What is the starting design, and how does it sit on its target? It is a nanobody of 121 residues, shown here with residues numbered sequentially along the chain:

Starting design: QVQLVESGGGLVQAGGSLRLSCAASGRTFSIELMGWFRQAPGKEREFVAVVDWEDGSPDYAHSVKGRFTISRDNAKNTVYLQMNSLKPEDTAVYYCAVFPRESTGREARYWGQGTQVTVSS

The target is a transcriptional regulator with an XRE-family helix-turn-helix domain, from Streptosporangiaceae:

Target: MTTRQVVAPGRLNQNPKAVRRQRLIAGLSQKALAEKAGVSANHMCNIERGHRSASVEMLHRIATALECDIEGLLAE

Co-folded model of the target and the binder:
Amino acid sequence: MTTRQVVAPGRLNQNPKAVRRQRLIAGLSQKALAEKAGVSANHMCNIERGHRSASVEMLHRIATALECDIEGLLAE
Amino acid sequence: QVQLVESGGGLVQAGGSLRLSCAASGRTFSIELMGWFRQAPGKEREFVAVVDWEDGSPDYAHSVKGRFTISRDNAKNTVYLQMNSLKPEDTAVYYCAVFPRESTGREARYWGQGTQVTVSS
Repeated sequence: MTTRQVVAPGRLNQNPKAVRRQRLIAGLSQKALAEKAGVSANHMCNIERGHRSASVEMLHRIATALECDIEGLLAE
Repeated sequence: QVQLVESGGGLVQAGGSLRLSCAASGRTFSIELMGWFRQAPGKEREFVAVVDWEDGSPDYAHSVKGRFTISRDNAKNTVYLQMNSLKPEDTAVYYCAVFPRESTGREARYWGQGTQVTVSS
């Protein structure tokens, strides 16, 4: 394993930085967003860090909880 | 202790332009995002624009995209909002917001006192 450039887990459905940005704009903690979207707090943390891909269905729930368009959360 | 000083508000005719500034001063902290929210009479505060402090990438509310431009000056801890093609619907108190990088919860941001923008028809 090269420690200089850790390869992120496969392809992500979400843009992790965009998810974090929209959560901050909404004024929600990771725990609060997780509860609203019906995901575990651990899973939410990993989605925001880019360590785990969110399913499209999960991103819909997250977008609903954030009151934002899912388009803003998707990977480029 | 953090102080946010907004300036640039005022009265302008529809179609006009204004430029808002907000300077952060006081205690040192790492900024993650800095930007603007607004609140019109009888409405909830709503997001307008933010800029990422590290890479300068902006994000805008749909209602202002294409008309407003956010920018930053890292050396001055200052964010700017250039507002063009103003509409009466843009009338609101505009609040500067700073999102510190270390914040983890509901008190994740600091607010200015607000500056009034009034757009007359």

The nanobody sits against target helices that offer several basic residues (K17, R20, R21, R23, R49) around a greasy patch, L24 and I25. In CDR1, the binder's E32 forms a salt bridge with R20, and L33 rests on R21 and L24. In CDR2, V50 covers I25, D52 pairs with K17 and R21, D55 pairs with K17, S57 hydrogen-bonds to R21, and D59 lies on R21 and hydrogen-bonds to Q22. From CDR3, F99 meets L24, while the side chain of R109 hydrogen-bonds to the backbone of I25. The framework residue F47 also covers I25.

How far can all this be trusted? Structures and outcomes alike are computed by a prediction model, and no experiment has confirmed any of them. Each step below is compared with the current lead, which at first is the starting design.

What happens when the current lead takes L33D in CDR1, D59Y in CDR2 and R101K/R109Y in CDR3?

The combination is predicted to impair binding, so the starting design remains the current lead. D33 swaps contact with R21 and L24 for salt bridges with R20 and R21. Y59 keeps R21, adds I25 and loses Q22. Y109 only grazes L24, without R109's hydrogen bond to I25, and K101 loses a slight touch on R20. The pose shifts too. One likely cost is putting a charged side chain where a greasy one had covered L24.

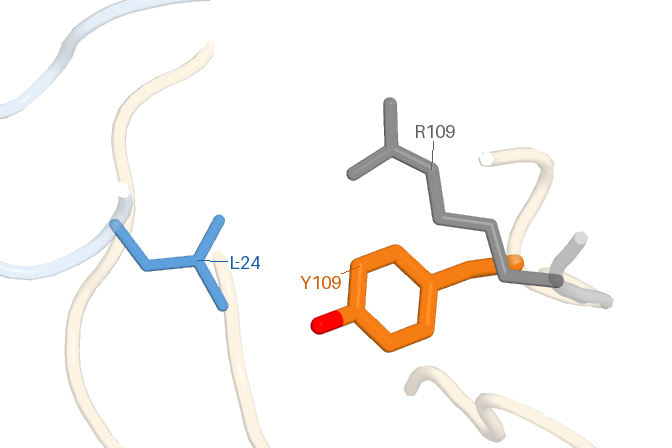
R109Y with target residue L24 in blue, the old side chain in gray and the new one in orange, the old binder laid onto the new pose. Dashes in these pictures mark polar contacts in a single prediction; the description keeps to bonds found in a majority of the models.

What if only CDR3 changes, with R101T/R109G?

This version comes out behind in the prediction, and the current lead stands. T101 touches R20 as lightly as R101 did. G109 makes no steady contact, so the hydrogen bond to the backbone of I25 is gone, although the backbone of P100 gains one to R20. Glycine has no side chain with which to replace what arginine did in this pose, which probably matters here.

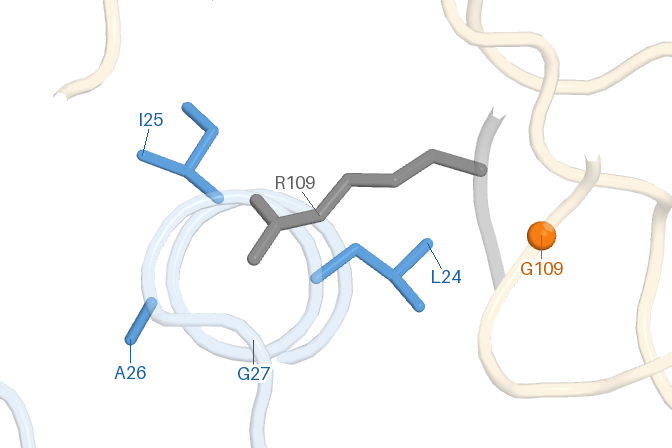
R109G beside target residues L24, I25, A26 and G27.

How does the current lead respond to L33W in CDR1 with P58I in CDR2?

It becomes a far poorer predicted binder, and neither edit is kept. W33 merely brushes L24, where L33 had rested on both R21 and L24. I58 loses the light touch P58 had on R21, and the pose shifts. Tryptophan may simply be too bulky for this spot, though the two edits were not separated.

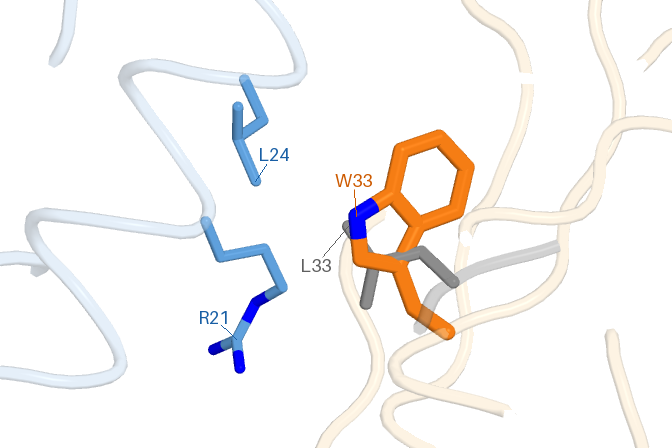
L33W beside target residues R21 and L24.

And a pair of small CDR3 edits, E102D/E107D?

The pair is predicted to improve binding and becomes the current lead. Neither glutamate had a steady target contact. D102 now lightly touches R20, while D107 forms salt bridges with R20 and R23 and rests on L24. Aspartate carries the same charge on a shorter side chain, and the new pairing with two arginines is the likeliest source of the gain.

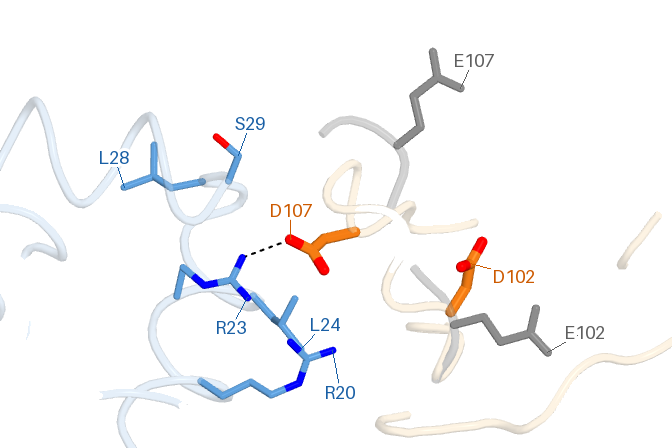
E107D and E102D near target residues R20, R23, L24, L28 and S29, the old binder laid onto the new pose.

Does L33F in CDR1, joined by E54N in CDR2, change the picture?

Yes: the double edit is less likely to bind, by the model, and is dropped. F33 covers the same R21 and L24 that L33 did, and residue 54 has no steady contact before or after. The visible loss is elsewhere, where V50 no longer rests on I25. That is less greasy contact, but it explains the result only in part.

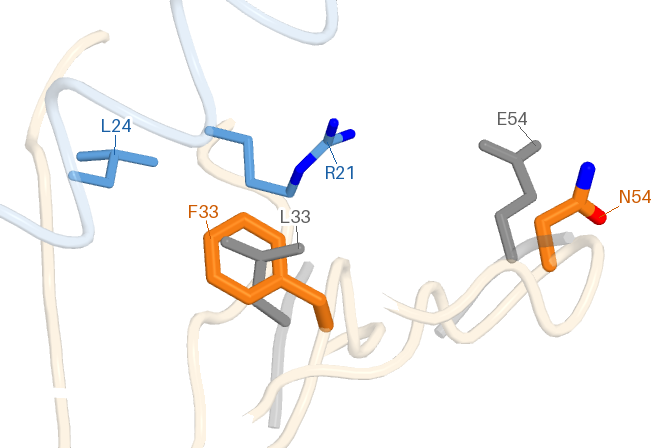
L33F and E54N, with target residues R21 and L24.

What do two tyrosines do in CDR2, as V50Y/D55Y?

They are expected to reduce affinity sharply, so the current lead is unchanged. Y50 leaves I25 and lies on R20, R21 and L24. Y55 rests on R49, giving up the salt bridge between D55 and K17. The whole pose is different. Tyrosine is much larger than valine, and that bulk may be what the original arrangement cannot hold.

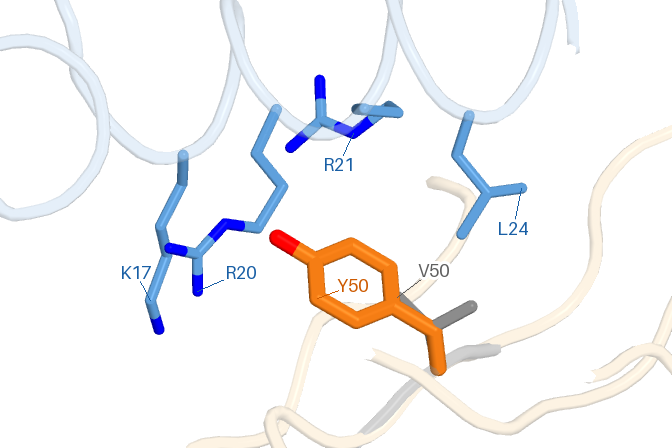
V50Y near target residues K17, R20, R21 and L24, the old binder laid onto the new pose.

What if L33F in CDR1 comes instead with V50I in CDR2 and S103Q/A108P in CDR3?

This set comes out ahead in the prediction, and all four edits are carried forward. F33 reaches K17 as well as R21 and L24, and I50 stays on I25. The backbones at Q103 and P108 gain hydrogen bonds to R49 and R20. The pose shifts, so E32 rests on K17 rather than R20, D52 pairs with R21, and S57 hydrogen-bonds to R21, while D55 loses K17 and D59 loses Q22. Broader greasy and aromatic cover may help, but no single edit can claim the gain.

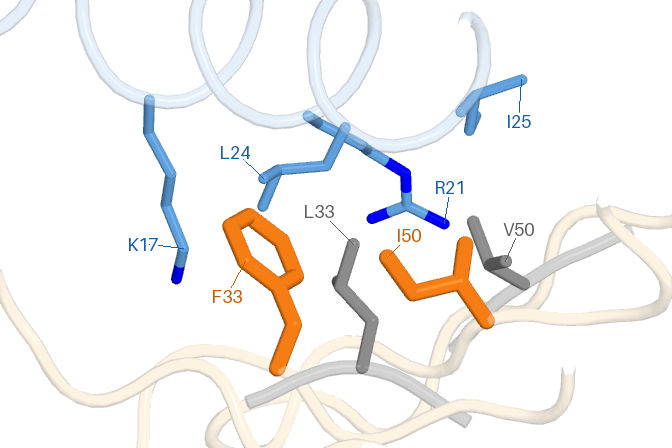
L33F and V50I, with target residues K17, R21, L24 and I25.

How does the current lead take E32Y/F33L in CDR1, E54R in CDR2 and P108K in CDR3?

Very badly: it is a much poorer predicted binder, and the current lead stays. Before the step, E32 paired with R20, F33 covered K17, R21 and L24, E54 paired with K17, and the backbone of P108 hydrogen-bonded to R20. Afterwards the model gives no placement reliable enough to read contacts from. Two acids are lost and two basic residues added opposite a basic surface, so repulsion is a fair suspicion.

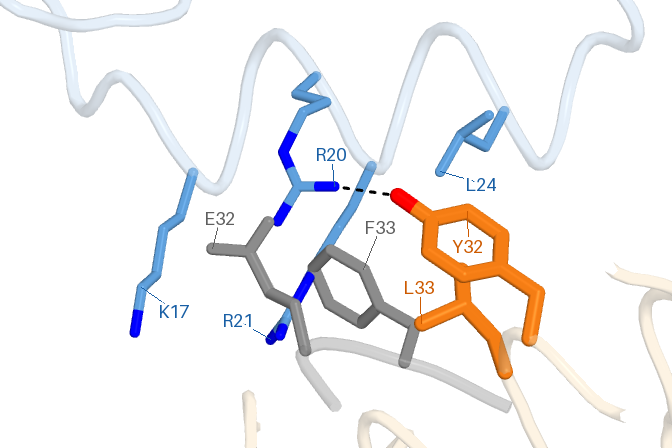
F33L and E32Y near target residues K17, R20, R21 and L24.

Can an acid serve at position 33 now, in F33D with P100E in CDR3?

The pair is far less likely to bind, by the model, and is not kept. D33 forms salt bridges with K17, R20 and R21, but the backbone hydrogen bond from residue 100 to R20 disappears. In the shifted pose, F37 and F47 move onto L24 and I50 trades I25 for R21, while D52 loses its salt bridge with R21 and E54 its own with K17. As with L33D, new charge pairs seem not to repay the lost greasy surface, though P100E may share the blame.

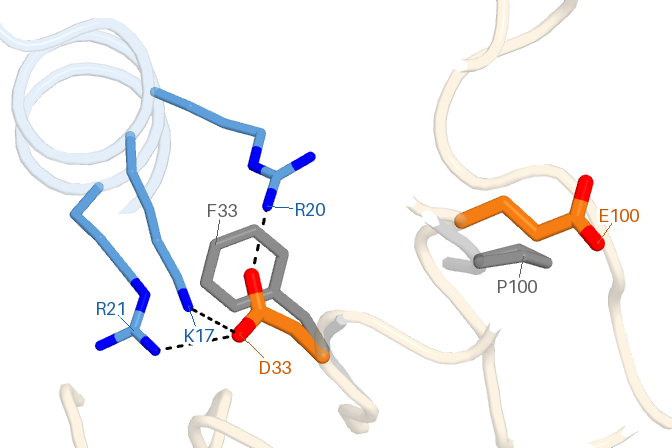
F33D and P100E near target residues K17, R20 and R21, the old binder laid onto the new pose.

What follows from two edits that preserve charge, D52E in CDR2 and R109K in CDR3?

Almost nothing: predicted binding is about level, and the current lead stays as it was. E52 keeps the salt bridges with K17 and R21 and also rests on K17, but S57 loses its hydrogen bond to R21. K109, like R109 in this pose, places a positive charge close to the target's R23. The like charges remain, which fits the lack of gain.

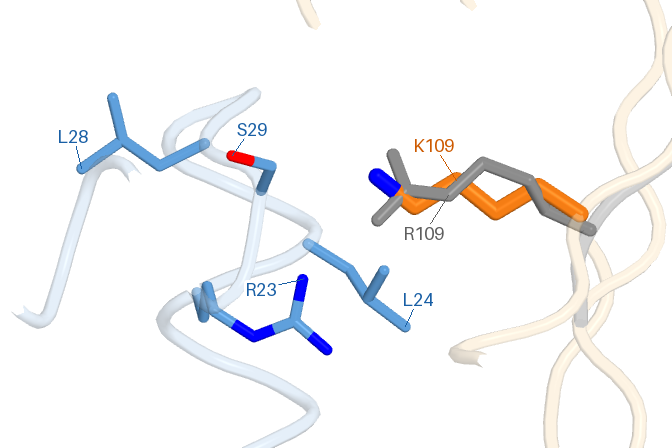
R109K beside target residues R23, L24, L28 and S29.

What if F33L is paired with P100A in CDR3?

Predicted affinity falls heavily, and both edits are left behind. L33 keeps L24 but loses K17 and R21. A100 only skims R20, without the backbone hydrogen bond P100 made. E32 moves from K17 to R20, D59 loses its salt bridge with R21, and D107 leaves Q30. Leucine is smaller than phenylalanine and probably covers less here, but the step does not separate the two edits.

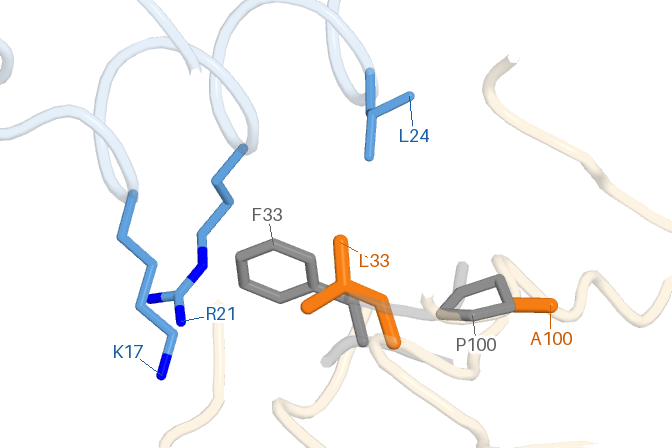
F33L and P100A, with target residues K17, R21 and L24.

And F33L with Q103S in CDR3?

This one is a poorer predicted binder, and the current lead holds. The backbone hydrogen bond from residue 103 to R49 survives the change to serine. L33, however, rests only on R21, where F33 had also covered K17 and L24. Suspicion therefore leans toward the smaller side chain at 33, without proof.

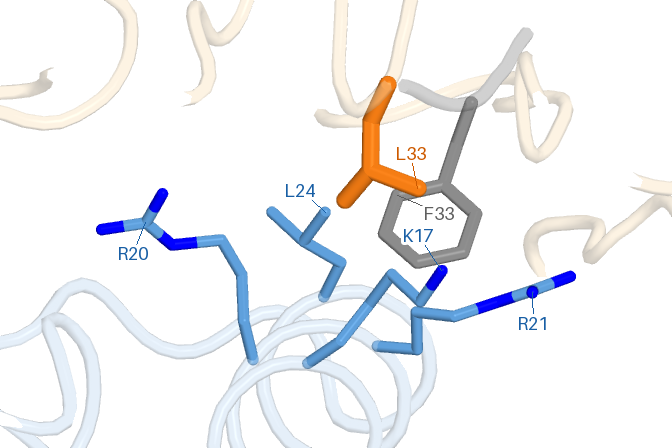
F33L near target residues K17, R20, R21 and L24.

What do smaller, uncharged residues do in D52S in CDR2 and R109A in CDR3?

They are expected to enhance affinity, and the pair becomes the current lead. S52 replaces salt bridges with K17 and R21 by a hydrogen bond to K17. A109 makes no steady contact, and I50 now also reaches L24. Alanine removes the positive charge that sat close to R23, a plausible source of relief that lysine could not offer.

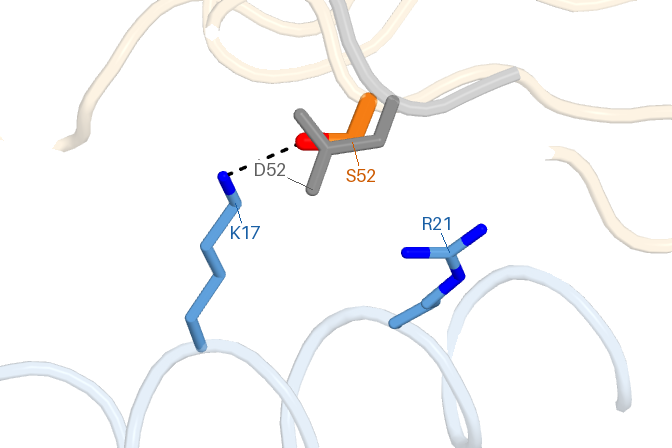
D52S beside target residues K17 and R21.

How does S57P in CDR2 fare alongside G105K in CDR3?

The prediction drops a long way, and the current lead is untouched. P57 loses the hydrogen bond to R21. K105 gains one to N42 and rests on C45, where G105 had only lightly touched Q30, C45 and R49. The backbone hydrogen bonds from D102 to R49 and from P108 to R20 also vanish. Proline lacks serine's hydroxyl, which likely accounts for the loss at 57, though not for the whole result.

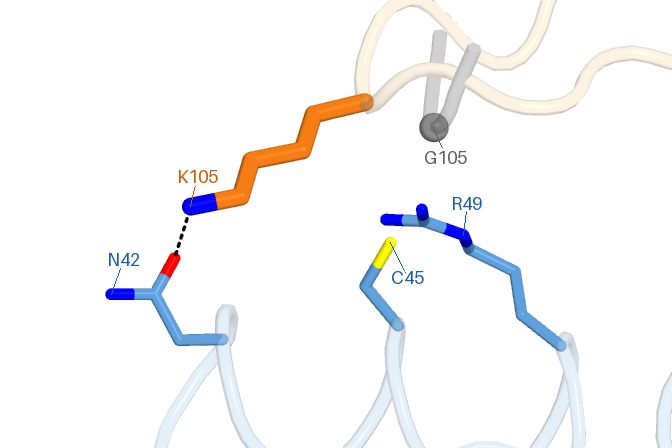
G105K beside target residues N42, C45 and R49.

What if P58L in CDR2 is combined with D107G in CDR3?

The result is predicted to impair binding severely, so neither edit is adopted. G107 makes no steady contact, ending the salt bridges with R20 and R23 and the contact with Q30, though also a nearness to the like-charged E48. L58 loses P58's slight touch on R21. F33 gains R20, D55 pairs with K17, and D59 swaps its salt bridge with R21 for a hydrogen bond to Q22, but E32 leaves K17 and I50 leaves L24. Losing the acid at 107 is the likeliest main cost.

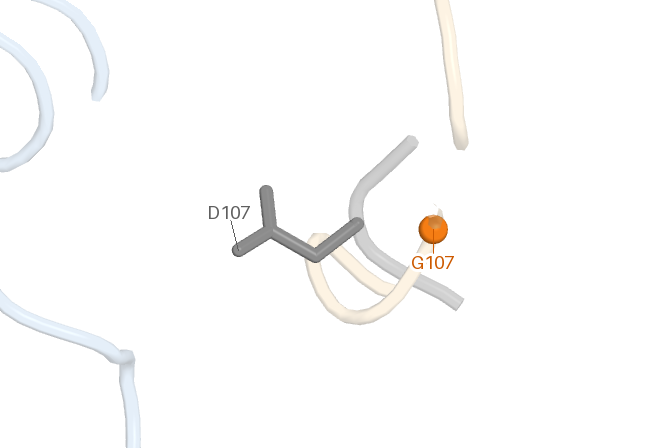
D107G, with the old binder laid onto the new pose and no target residue close enough to be drawn.

Can E32R in CDR1 and D59E in CDR2 be tolerated?

Not by this model, which ranks the pair far behind the current lead. E32 had paired with R20 and rested on K17; D59 had paired with R21 and rested on I25. The new interface is too uncertain to compare contact by contact. Arginine does reverse the charge facing two basic residues, a reasonable suspect, but why D59E might matter stays open.

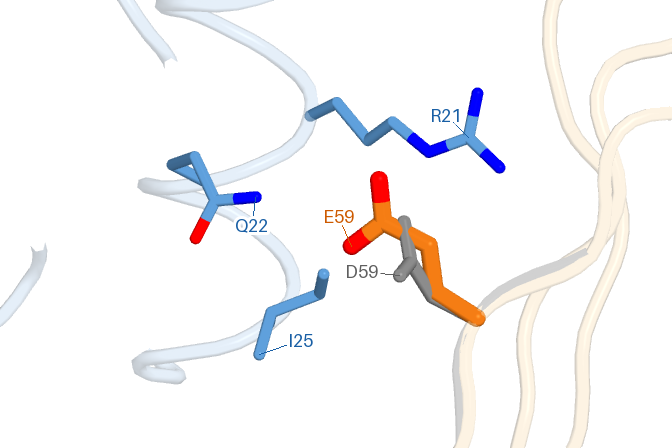
D59E near target residues R21, Q22 and I25, the variant laid onto the earlier design's pose.

And what comes of F99E/Q103D, both in CDR3?

Binding is predicted to be far weaker, and the current lead stays in place. E99 gives up L24 for R20 and R23, forming salt bridges with both, but sits close to the like-charged E48. D103 rests on R49 without the backbone hydrogen bond. F37 gains L24, while D102 loses its backbone hydrogen bond to R49, and D107 loses R20 and Q30. Once more, added charge probably fails to make up for a lost greasy contact.

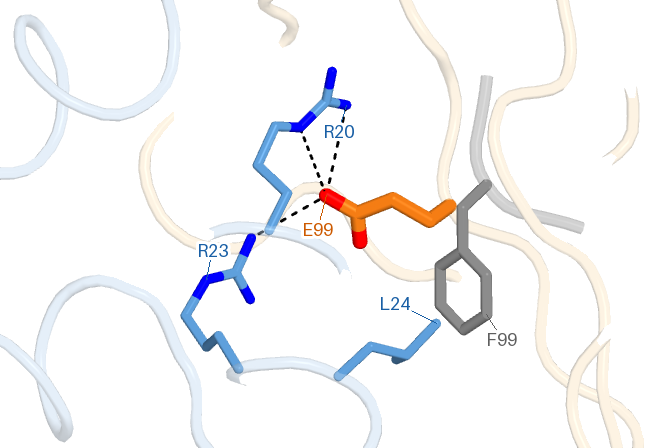
F99E beside target residues R20, R23 and L24.

Which design finishes best? It is the lead set by D52S/R109A, which also carries E102D/E107D and L33F/V50I/S103Q/A108P. It is a far better predicted binder than the starting design, and its modelled interface is confident.

Final design: QVQLVESGGGLVQAGGSLRLSCAASGRTFSIEFMGWFRQAPGKEREFVAIVSWEDGSPDYAHSVKGRFTISRDNAKNTVYLQMNSLKPEDTAVYYCAVFPRDQTGRDPAYWGQGTQVTVSS

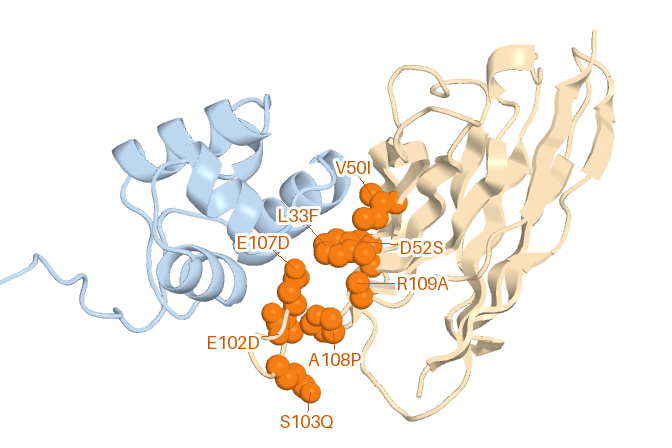
The whole final complex, with the target in pale blue, the binder in pale orange and the side chains that differ from the start as orange spheres.

What, then, does this target want from a binder? The predictions favor a greasy center ringed by well-placed acids. At 33, phenylalanine covering K17, R21 and L24 looks best in the final setting; aspartate, tryptophan and a return to leucine all appear in losing steps, though L33F also lost once beside E54N. Isoleucine at 50 suits L24 and I25, whereas tyrosine came with a large loss. F99 is best left aromatic on L24, and F47 supports I25.

Around that center, acids answer the basic residues: E32 for R20, D59 for R21, and D107 for R20 and R23. Position 52 is more forgiving, since glutamate was neutral and serine came with a gain. S57 adds a hydrogen bond to R21. The backbone at 100 and 108 reaches R20, and at 102 and 103 it reaches R49, so edits there deserve care even when the side chain seems idle.

What is best avoided? Positive charge near the target's arginines, acids in place of greasy residues over L24, and bulk at 33 or 50 beyond what fits. P58 also seems worth keeping, as both replacements fell in steps with large losses. Most edits were tried in company, so these are leanings rather than proofs, and only an experiment can show whether the final design binds.